# Mutating a nanobody against a Geodermatophilus obscurus repeat protein

The target was a tetratricopeptide repeat-containing protein from Geodermatophilus obscurus.

Target sequence, possibly a single domain: MLAAAALTLALVGLGEVEPARALGEDTLQRCRRVFGPDHTTTLWTATGLTLALVRLGQAELARALGQDTLQRCRRMLRPNHAIILYLTRAVSIGHLPGDDALGDRGSRPL

Starting nanobody, numbered sequentially along the chain: QVQLQESGGGLVQAGGSLRLSCAASGRTSSIYAMGWFRQAPGKEREFVATIILSDGSTYYTDSVKGRFTISRDNAKNTVYLQMNSLKPDDTAVYYCAARSKGGKFLNHALFYDYWGQGTQVTVSS

A model of the two together, with the target as the first chain:
């Protein structure tokens, strides 16, 4: 499970974004069951998945997951923890310059 | 933490009915919503229905509206899924799920913190 969380982040870094999403979703589900929603491994997996969703252009979903994850991290971790830095940037992706920002084409509101 | 236990799955003929139950135990006062997801072989897990425990508000995926009803018994920490007019396409493993936070995406598995083991529902033609 820890290896799968690290692999999710690595796949995002390598540009293998859809594989990262698929692995991240499966891994997050298992981590929540085994370790609980606030465990560090669970939070790292959710971070990697948030980054993958940003790259896929799923901005609303990424923002929601990233904000939930960040809120948990701020309760559990020091303010300068790497997860918090990654998530703060990912949650604010709509303000980042670049050609990687995609329009919302996968939104599924209730 | 919270533990979820499903029951009520089985084999039923098309047009028939089943009622699924999901009992929550542990820190059940922290639960905001409980719902059902399903997964057919080779497919991703999909949203079926959810209910907000405080006010009884319900949400359904389009393919089950009018056929499935989610309900709650807060005294028993249990939710039910009444499934009527079952079709072969309803065949799946049904998972109970619970979340501690409100907010958006009540229909998305990513925001459910606790999961049951699943119960098989098979609808024969």
């Amino acid at each position: 499970m820890l290896a799968a969380a690290a692999l999710t982040l690595a796949l995002v870094g390598l540009g293998e974004v859809e594989p990262a999403r698929a692995l991240g979703e499966d891994t997050l589900q298992r981590c929540r069951r085994v370790f609980g929603p606030d465990h560090t491994t669970t939070l790292w997996t959710a971070t990697g998945l948030t980054l993958a969703l940003v790259r896929l252009g799923q901005a609303e979903l990424a923002r929601a997951l990233g904000q939930d994850t960040l809120q948990r991290c701020r309760r559990m971790l020091r303010p300068n923890h790497a997860i918090i830095l990654y998530l703060t940037r990912a949650v604010s992706i709509g303000h980042l310059p670049g050609d990687d920002a995609l329009g919302d084409r996968g939104s599924r509101p209730l | 933490q919270v533990q979820l236990q499903e029951s009520g799955g089985g084999l039923v003929q098309a047009g028939g009915s089943l009622r699924l139950s999901c009992a929550a135990s542990g820190r059940t006062s922290s639960i905001y919503a409980m719902g059902w997801f399903r997964q057919a072989p080779g497919k991703e897990r999909e949203f079926v229905a959810t209910i907000i425990l405080s006010d009884g508000s319900t949400y359904y995926t389009d393919s089950v509206k009018g056929r499935f009803t989610i309900s709650r018994d807060n005294a028993k920490n249990t939710v039910y899924l009444q499934m009527n007019s079952l079709k072969p396409d309803d065949t799946a493993v049904y998972y109970c799920a619970a979340r501690s936070k409100g907010g958006k995406f009540l229909n998305h598995a990513l925001f459910y913190d606790y999961w049951g083991q699943g119960t098989q529902v098979t609808v024969s033609s």

Every structure and binding outcome here was computed rather than measured, so treat each as an informed guess.

## 1. F111Y and D113G

All told, the F111Y/D113G variant was predicted to bind more weakly than the starting design. In the binder's CDR3 loop, F111 had rested on target L61, A64 and L65, while D113 touched target P37 and formed a salt bridge with R72. The variant had no reliable pose, so a hydroxyl on a hydrophobic patch and a missing charge were only possible explanations.

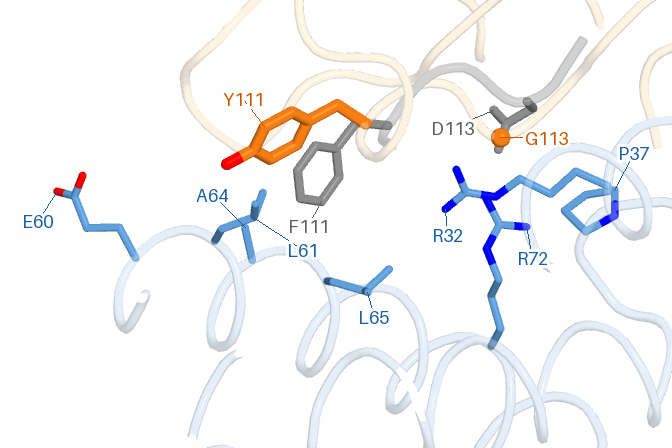
F111Y and D113G near target L61, L65 and R72, with old side chains gray, new ones orange and target residues blue. Dashes in these pictures mark polar contacts in a single prediction; the text counts only contacts that most of the models share.

## 2. N107L and L110T

The computed verdict on N107L/L110T was detrimental. Binder N107 had only grazed target R108 and P109, whereas binder L110 lay against target E25, L49 and L61. Small, polar threonine may have suited those leucines poorly, but the variant could not be placed with confidence.

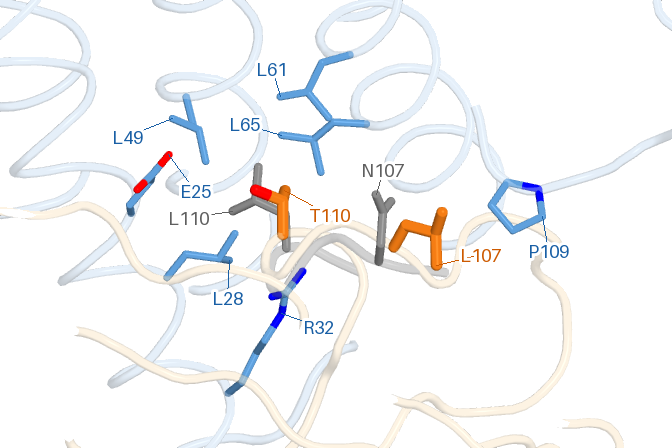
N107L and L110T beside target E25, L49, L61 and P109.

## 3. D113Y

D113Y rendered the binder more potent in the prediction and became the incumbent. Tyrosine gave up the salt bridge to target R72, but packed against R32, P37 and R72 and hydrogen-bonded to R32 and D68. A neutral ring with a hydroxyl plausibly suited this mix of charges. The pose shifted, costing binder Y112 its backbone hydrogen bond to target R32, and binder Y114 its contact with target P37.

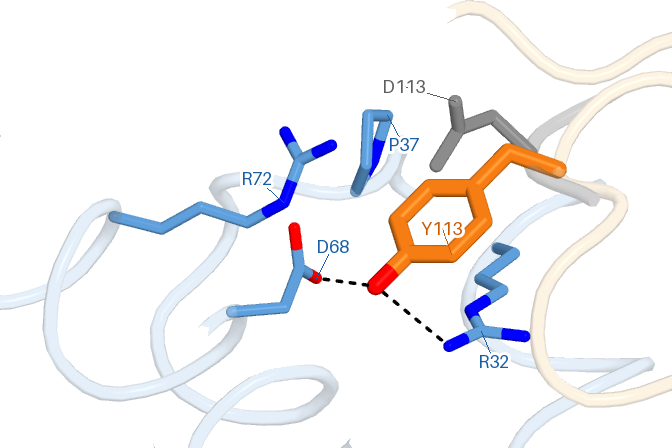
D113Y among target R32, P37, D68 and R72.

## 4. H108R, L110M and F111L

Overall, H108R/L110M/F111L was predicted to bind far more strongly, and all three CDR3 mutations were carried forward. R108 kept its contact with target L61 and added a salt bridge to E25. Flexible M110 retained leucine's contacts and also reached target L53 and L65, while L111 covered the same residues as phenylalanine.

In the framework, binder R45 engaged target Q29 and the E25 backbone, and binder Y95 met target R33. Binder F105 lost touch with target A64. This variant alone could not apportion the credit.

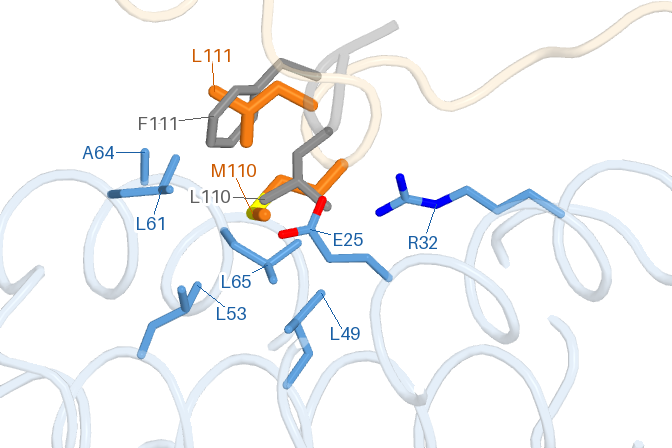
L110M and F111L against target L49, L53, L61, A64 and L65.

## 5. K104G, R108Y and Y113D

For K104G/R108Y/Y113D, the predicted verdict was strongly detrimental. G104 lost the salt bridge to target E60, and Y108 offered target E25 a hydrogen bond in place of a salt bridge. D113 paired with target R72 again but sat near the like-charged D68. The pose moved, and binder K101 lost its salt bridge too, so poorer charge matching was a likely cause.

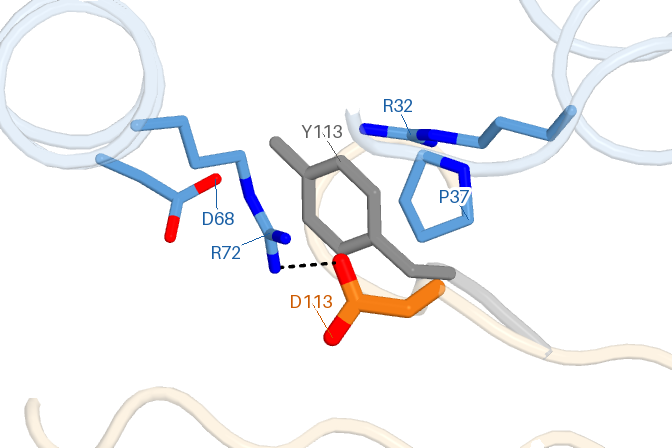
Y113D near target R32, P37, D68 and R72, with the old binder laid onto the new pose.

## 6. F105V

F105V left the binder far less potent than the incumbent, as modelled. The CDR3 phenylalanine had lain against target E60 and L61. No dependable pose emerged with valine, which was perhaps too short to replace the ring's broad surface.

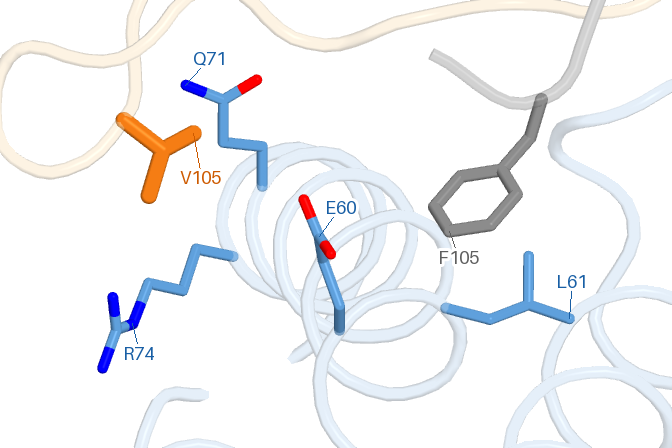
F105V overlaid on the earlier pose, near target E60 and L61.

## 7. K104H, L111I and Y114E

Taken together, K104H/L111I/Y114E was expected to bind far more weakly. In the incumbent, K104 paired with target E60, L111 sat on target L61, A64 and L65, and Y114 was again touching target P37. Losing the positive charge, moving the branch point or removing the ring could each have hurt, and there was no trustworthy pose to distinguish them.

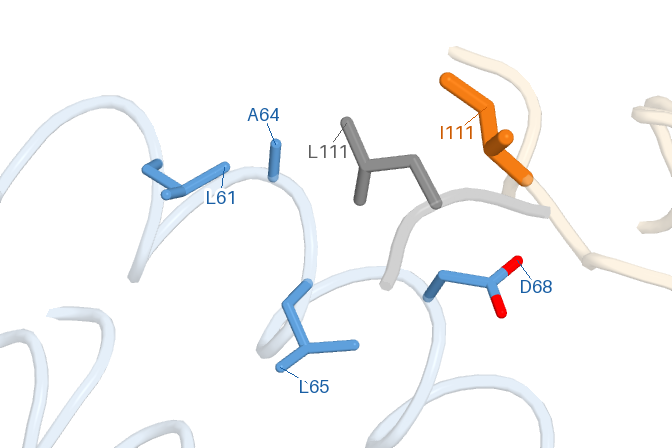
L111I overlaid on the earlier pose, beside target L61, A64 and L65.

## 8. F105I

The computed verdict on F105I was unfavorable. Isoleucine still touched target E60 and L61, but binder R45, Y95 and K104 each lost a contact. Together with valine's result, this suggested that hydrophobicity alone was insufficient and that the ring helped seat the wider interface.

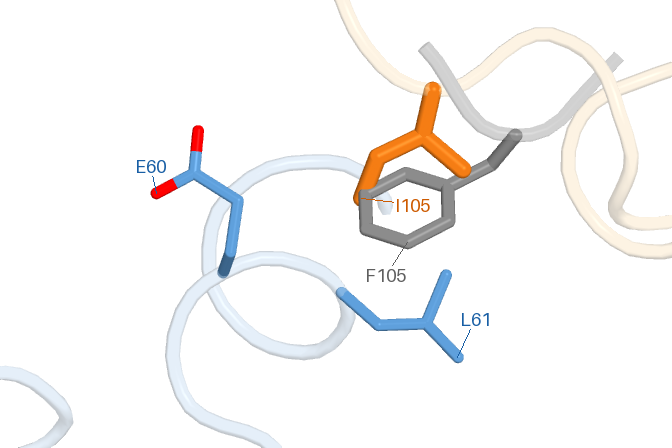
F105I against target E60 and L61.

## 9. M110Y

M110Y made the binder far less potent in the prediction. Tyrosine touched the same target residues as methionine, but the pose shifted. Binder R45 and Y95 lost contacts, and binder E44 came near the like-charged target E25. The rigid ring apparently fitted only at the framework's expense.

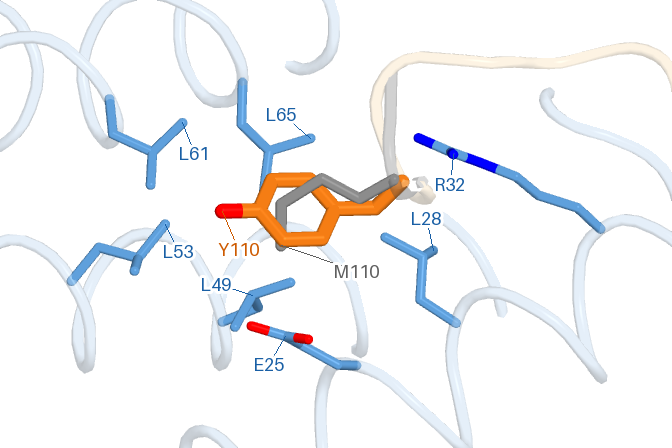
M110Y among target E25, L49, L53, L61 and L65, with the old binder laid onto the new pose.

## 10. D55G and K101D

All told, D55G/K101D was predicted to bind about as well as the incumbent and was not kept. Position 55, in CDR2, had no stable target contact either way. D101 lost lysine's salt bridge to target D68 and hydrogen bond to Q71, suggesting that these mattered little, unless D55G offset the loss.

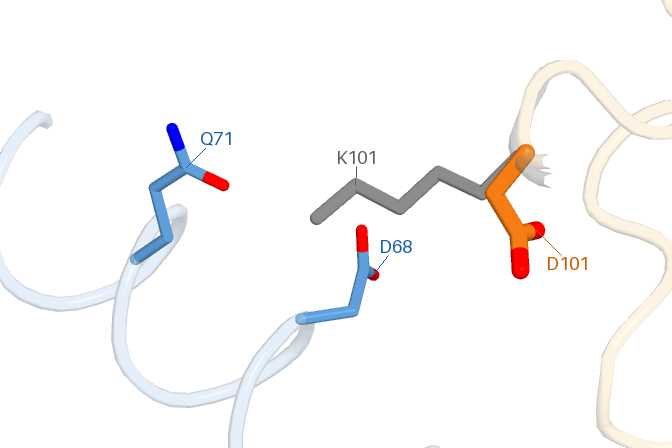
K101D with target D68 and Q71.

## 11. M110W and Y113W

The predicted verdict on M110W/Y113W was severely detrimental. M110 had nestled among the target's leucines, and Y113 had hydrogen-bonded to target R32 and D68. Tryptophan may have been too bulky at either site, though the variant's placement was too uncertain to tell.

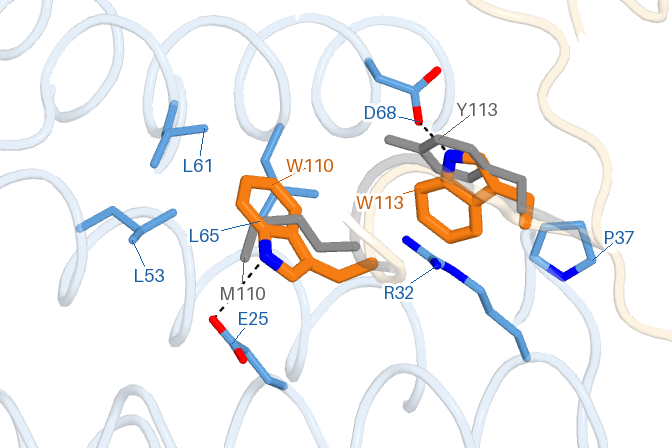
M110W and Y113W near target R32, P37, L53, L65 and D68.

## 12. M110L

M110L lowered the binder's predicted potency relative to the incumbent. Leucine kept the backbone hydrogen bond to target R32 and most of the packing, but fell short of target L53. This reversion isolated a benefit of methionine, probably its longer, unbranched reach.

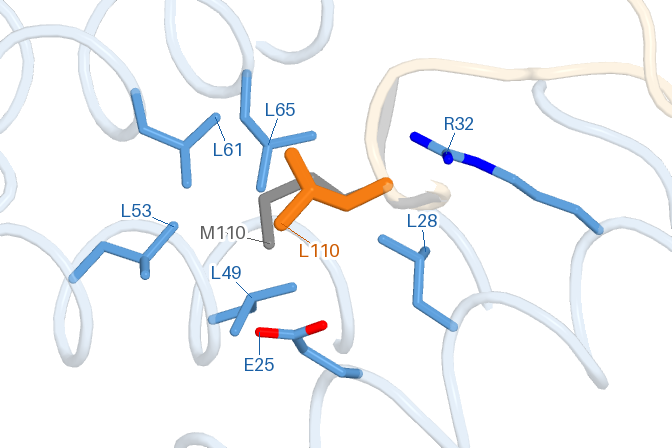
M110L among target L49, L53, L61 and L65.

## 13. K101D and L111V

On balance, K101D/L111V was modelled as binding more weakly. D101 again made no lasting contact. The shorter V111 withdrew from target A64 and L65 and only brushed R32 and L61, while binder R108 also lost its packing on target L61. Since K101D had been tolerated alongside D55G, valine was the likelier cause.

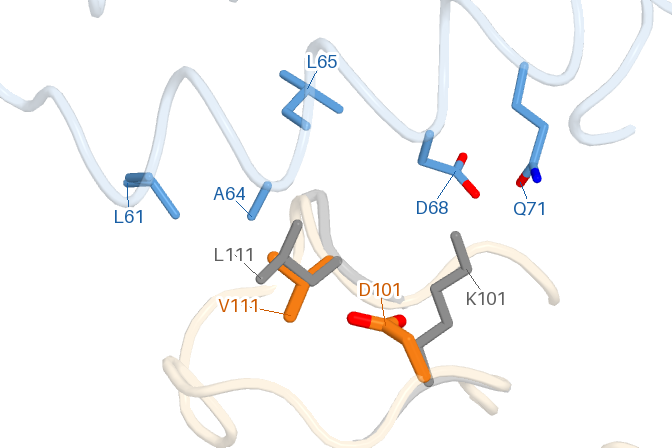
L111V and K101D near target L61, A64, L65, D68 and Q71.

## 14. M110Q

M110Q came out as detrimental in the prediction. Glutamine hydrogen-bonded to target E25 but abandoned L49, L53, L61 and L65. Binder R108 gained a hydrogen bond to target Q58, and binder E44 approached the like-charged target E25. The new polar bonds seemingly could not replace the hydrophobic packing.

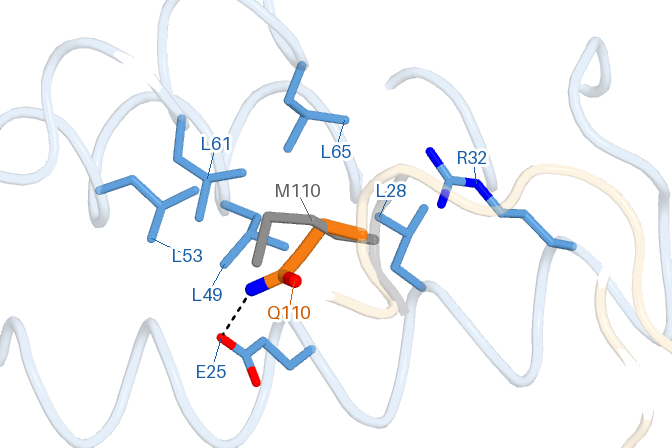
M110Q beside target E25, L49, L53, L61 and L65.

## 15. F105N, R108N and M110I

F105N/R108N/M110I rendered the binder far less potent, as computed. N105 lost contact with target E60, N108 lacked the salt bridge to target E25, and I110 missed target L53 and L61. Binder R45, K101 and K104 also shed contacts. All three side chains had become shorter, and no single one could be blamed.

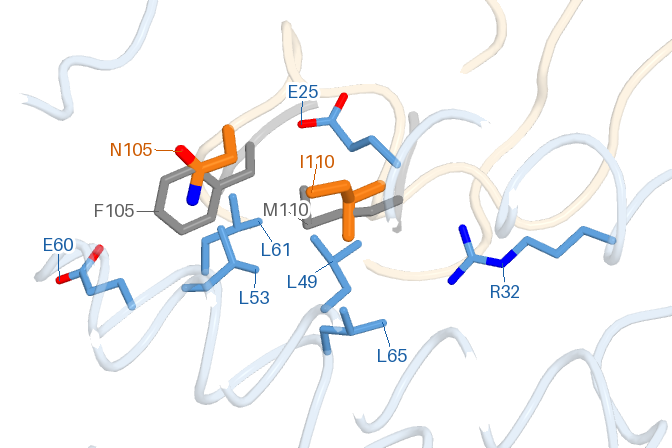
M110I and F105N near target L49, L53, E60 and L61.

## 16. K104R, A109L and Y113M

Altogether, K104R/A109L/Y113M was predicted to bind far more weakly. Arginine preserved the charge that had paired with target E60, leucine added bulk where A109 had skimmed target R32, and methionine lacked the ring and hydroxyl of Y113. Without a credible pose, the cause stayed unresolved.

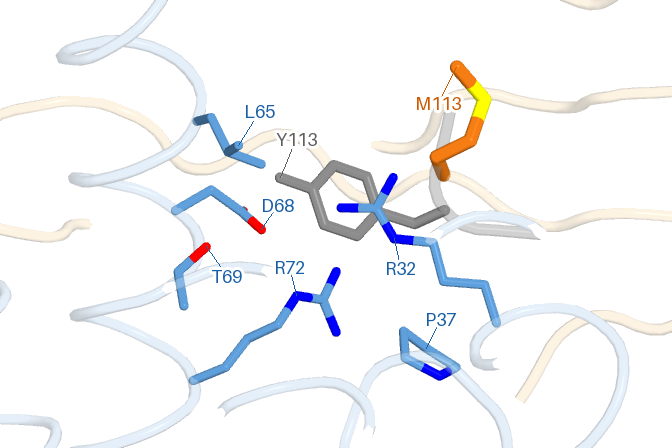
Y113M overlaid on the earlier pose, among target R32, P37, D68 and R72.

## 17. R108M and Y114F

The computed verdict on R108M/Y114F was strongly detrimental. Methionine could not keep arginine's salt bridge to target E25, and Y114F removed the hydroxyl from a residue resting on target P37. The lost charge was a plausible cause, but it was not tested alone and the pose was uncertain.

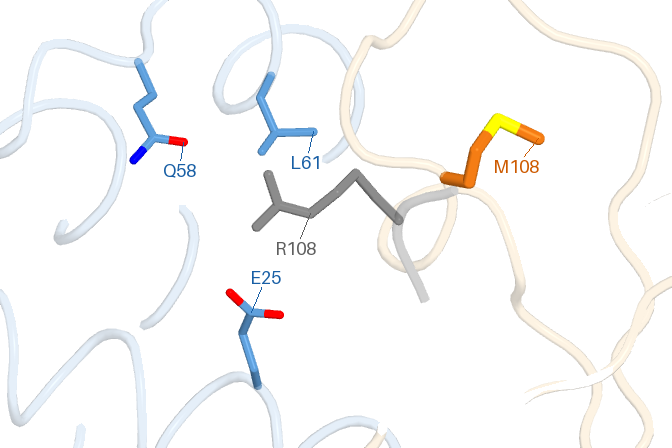
R108M overlaid on the earlier pose, near target E25, Q58 and L61.

## 18. M34V and D55G

M34V/D55G raised the binder's predicted potency, and both mutations were kept. Neither position 34 in CDR1 nor 55 in CDR2 held a steady target contact before or after. Framework Q117 gained packing against target R33, hinting at an indirect effect, but the contacts did not otherwise explain the gain.

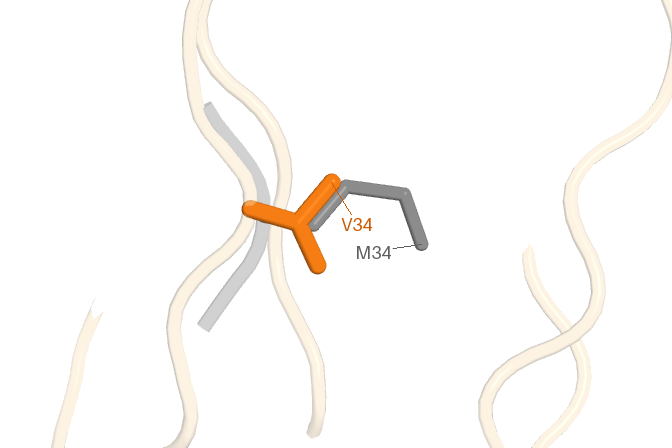
M34V, with no target residue close enough to draw.

## The best design and what the target wants

The best design came from variant 18: QVQLQESGGGLVQAGGSLRLSCAASGRTSSIYAVGWFRQAPGKEREFVATIILSGGSTYYTDSVKGRFTISRDNAKNTVYLQMNSLKPDDTAVYYCAARSKGGKFLNRAMLYYYWGQGTQVTVSS

It carried M34V, D55G, H108R, L110M, F111L and D113Y. It was predicted to bind far better than the start, with moderate confidence in the modelled interface.

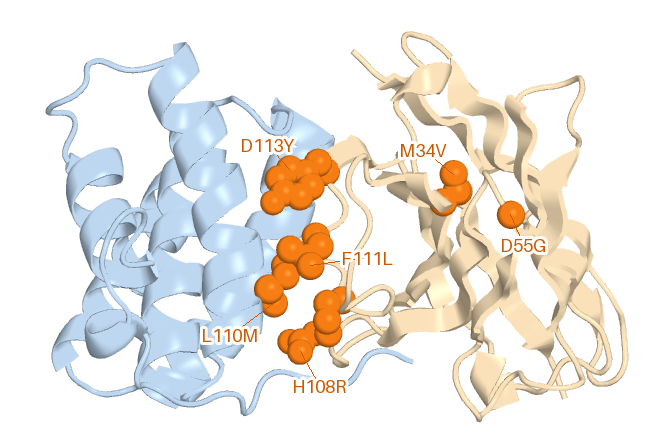
The final complex, with the target pale blue, the binder pale orange and the mutated side chains as orange spheres.

The predictions favored a CDR3 that covered the target's helical patch of L49, L53, L61, A64 and L65 with well-fitted hydrophobic side chains. Methionine at binder position 110 and phenylalanine at 105 had support from single mutations, while leucine at 111 was judged only in combinations. Tyrosine at 113, also tested alone, suited the site formed by target R32, P37, D68 and R72.

Around that core, the favored designs kept positive charges at binder 104 and 108, facing target E60 and E25, although neither was isolated. Binder K101 appeared more dispensable. Framework R45, Y95, W115 and Q117 extended the final interface over target Q29, R32 and R33.

The predictions argued against aromatic, polar or shorter branched residues at binder 110, and against valine or isoleucine at 105. Less directly, they disfavored shrinking L111, replacing Y113, removing the charges at 104 and 108, or pulling the framework away from the target.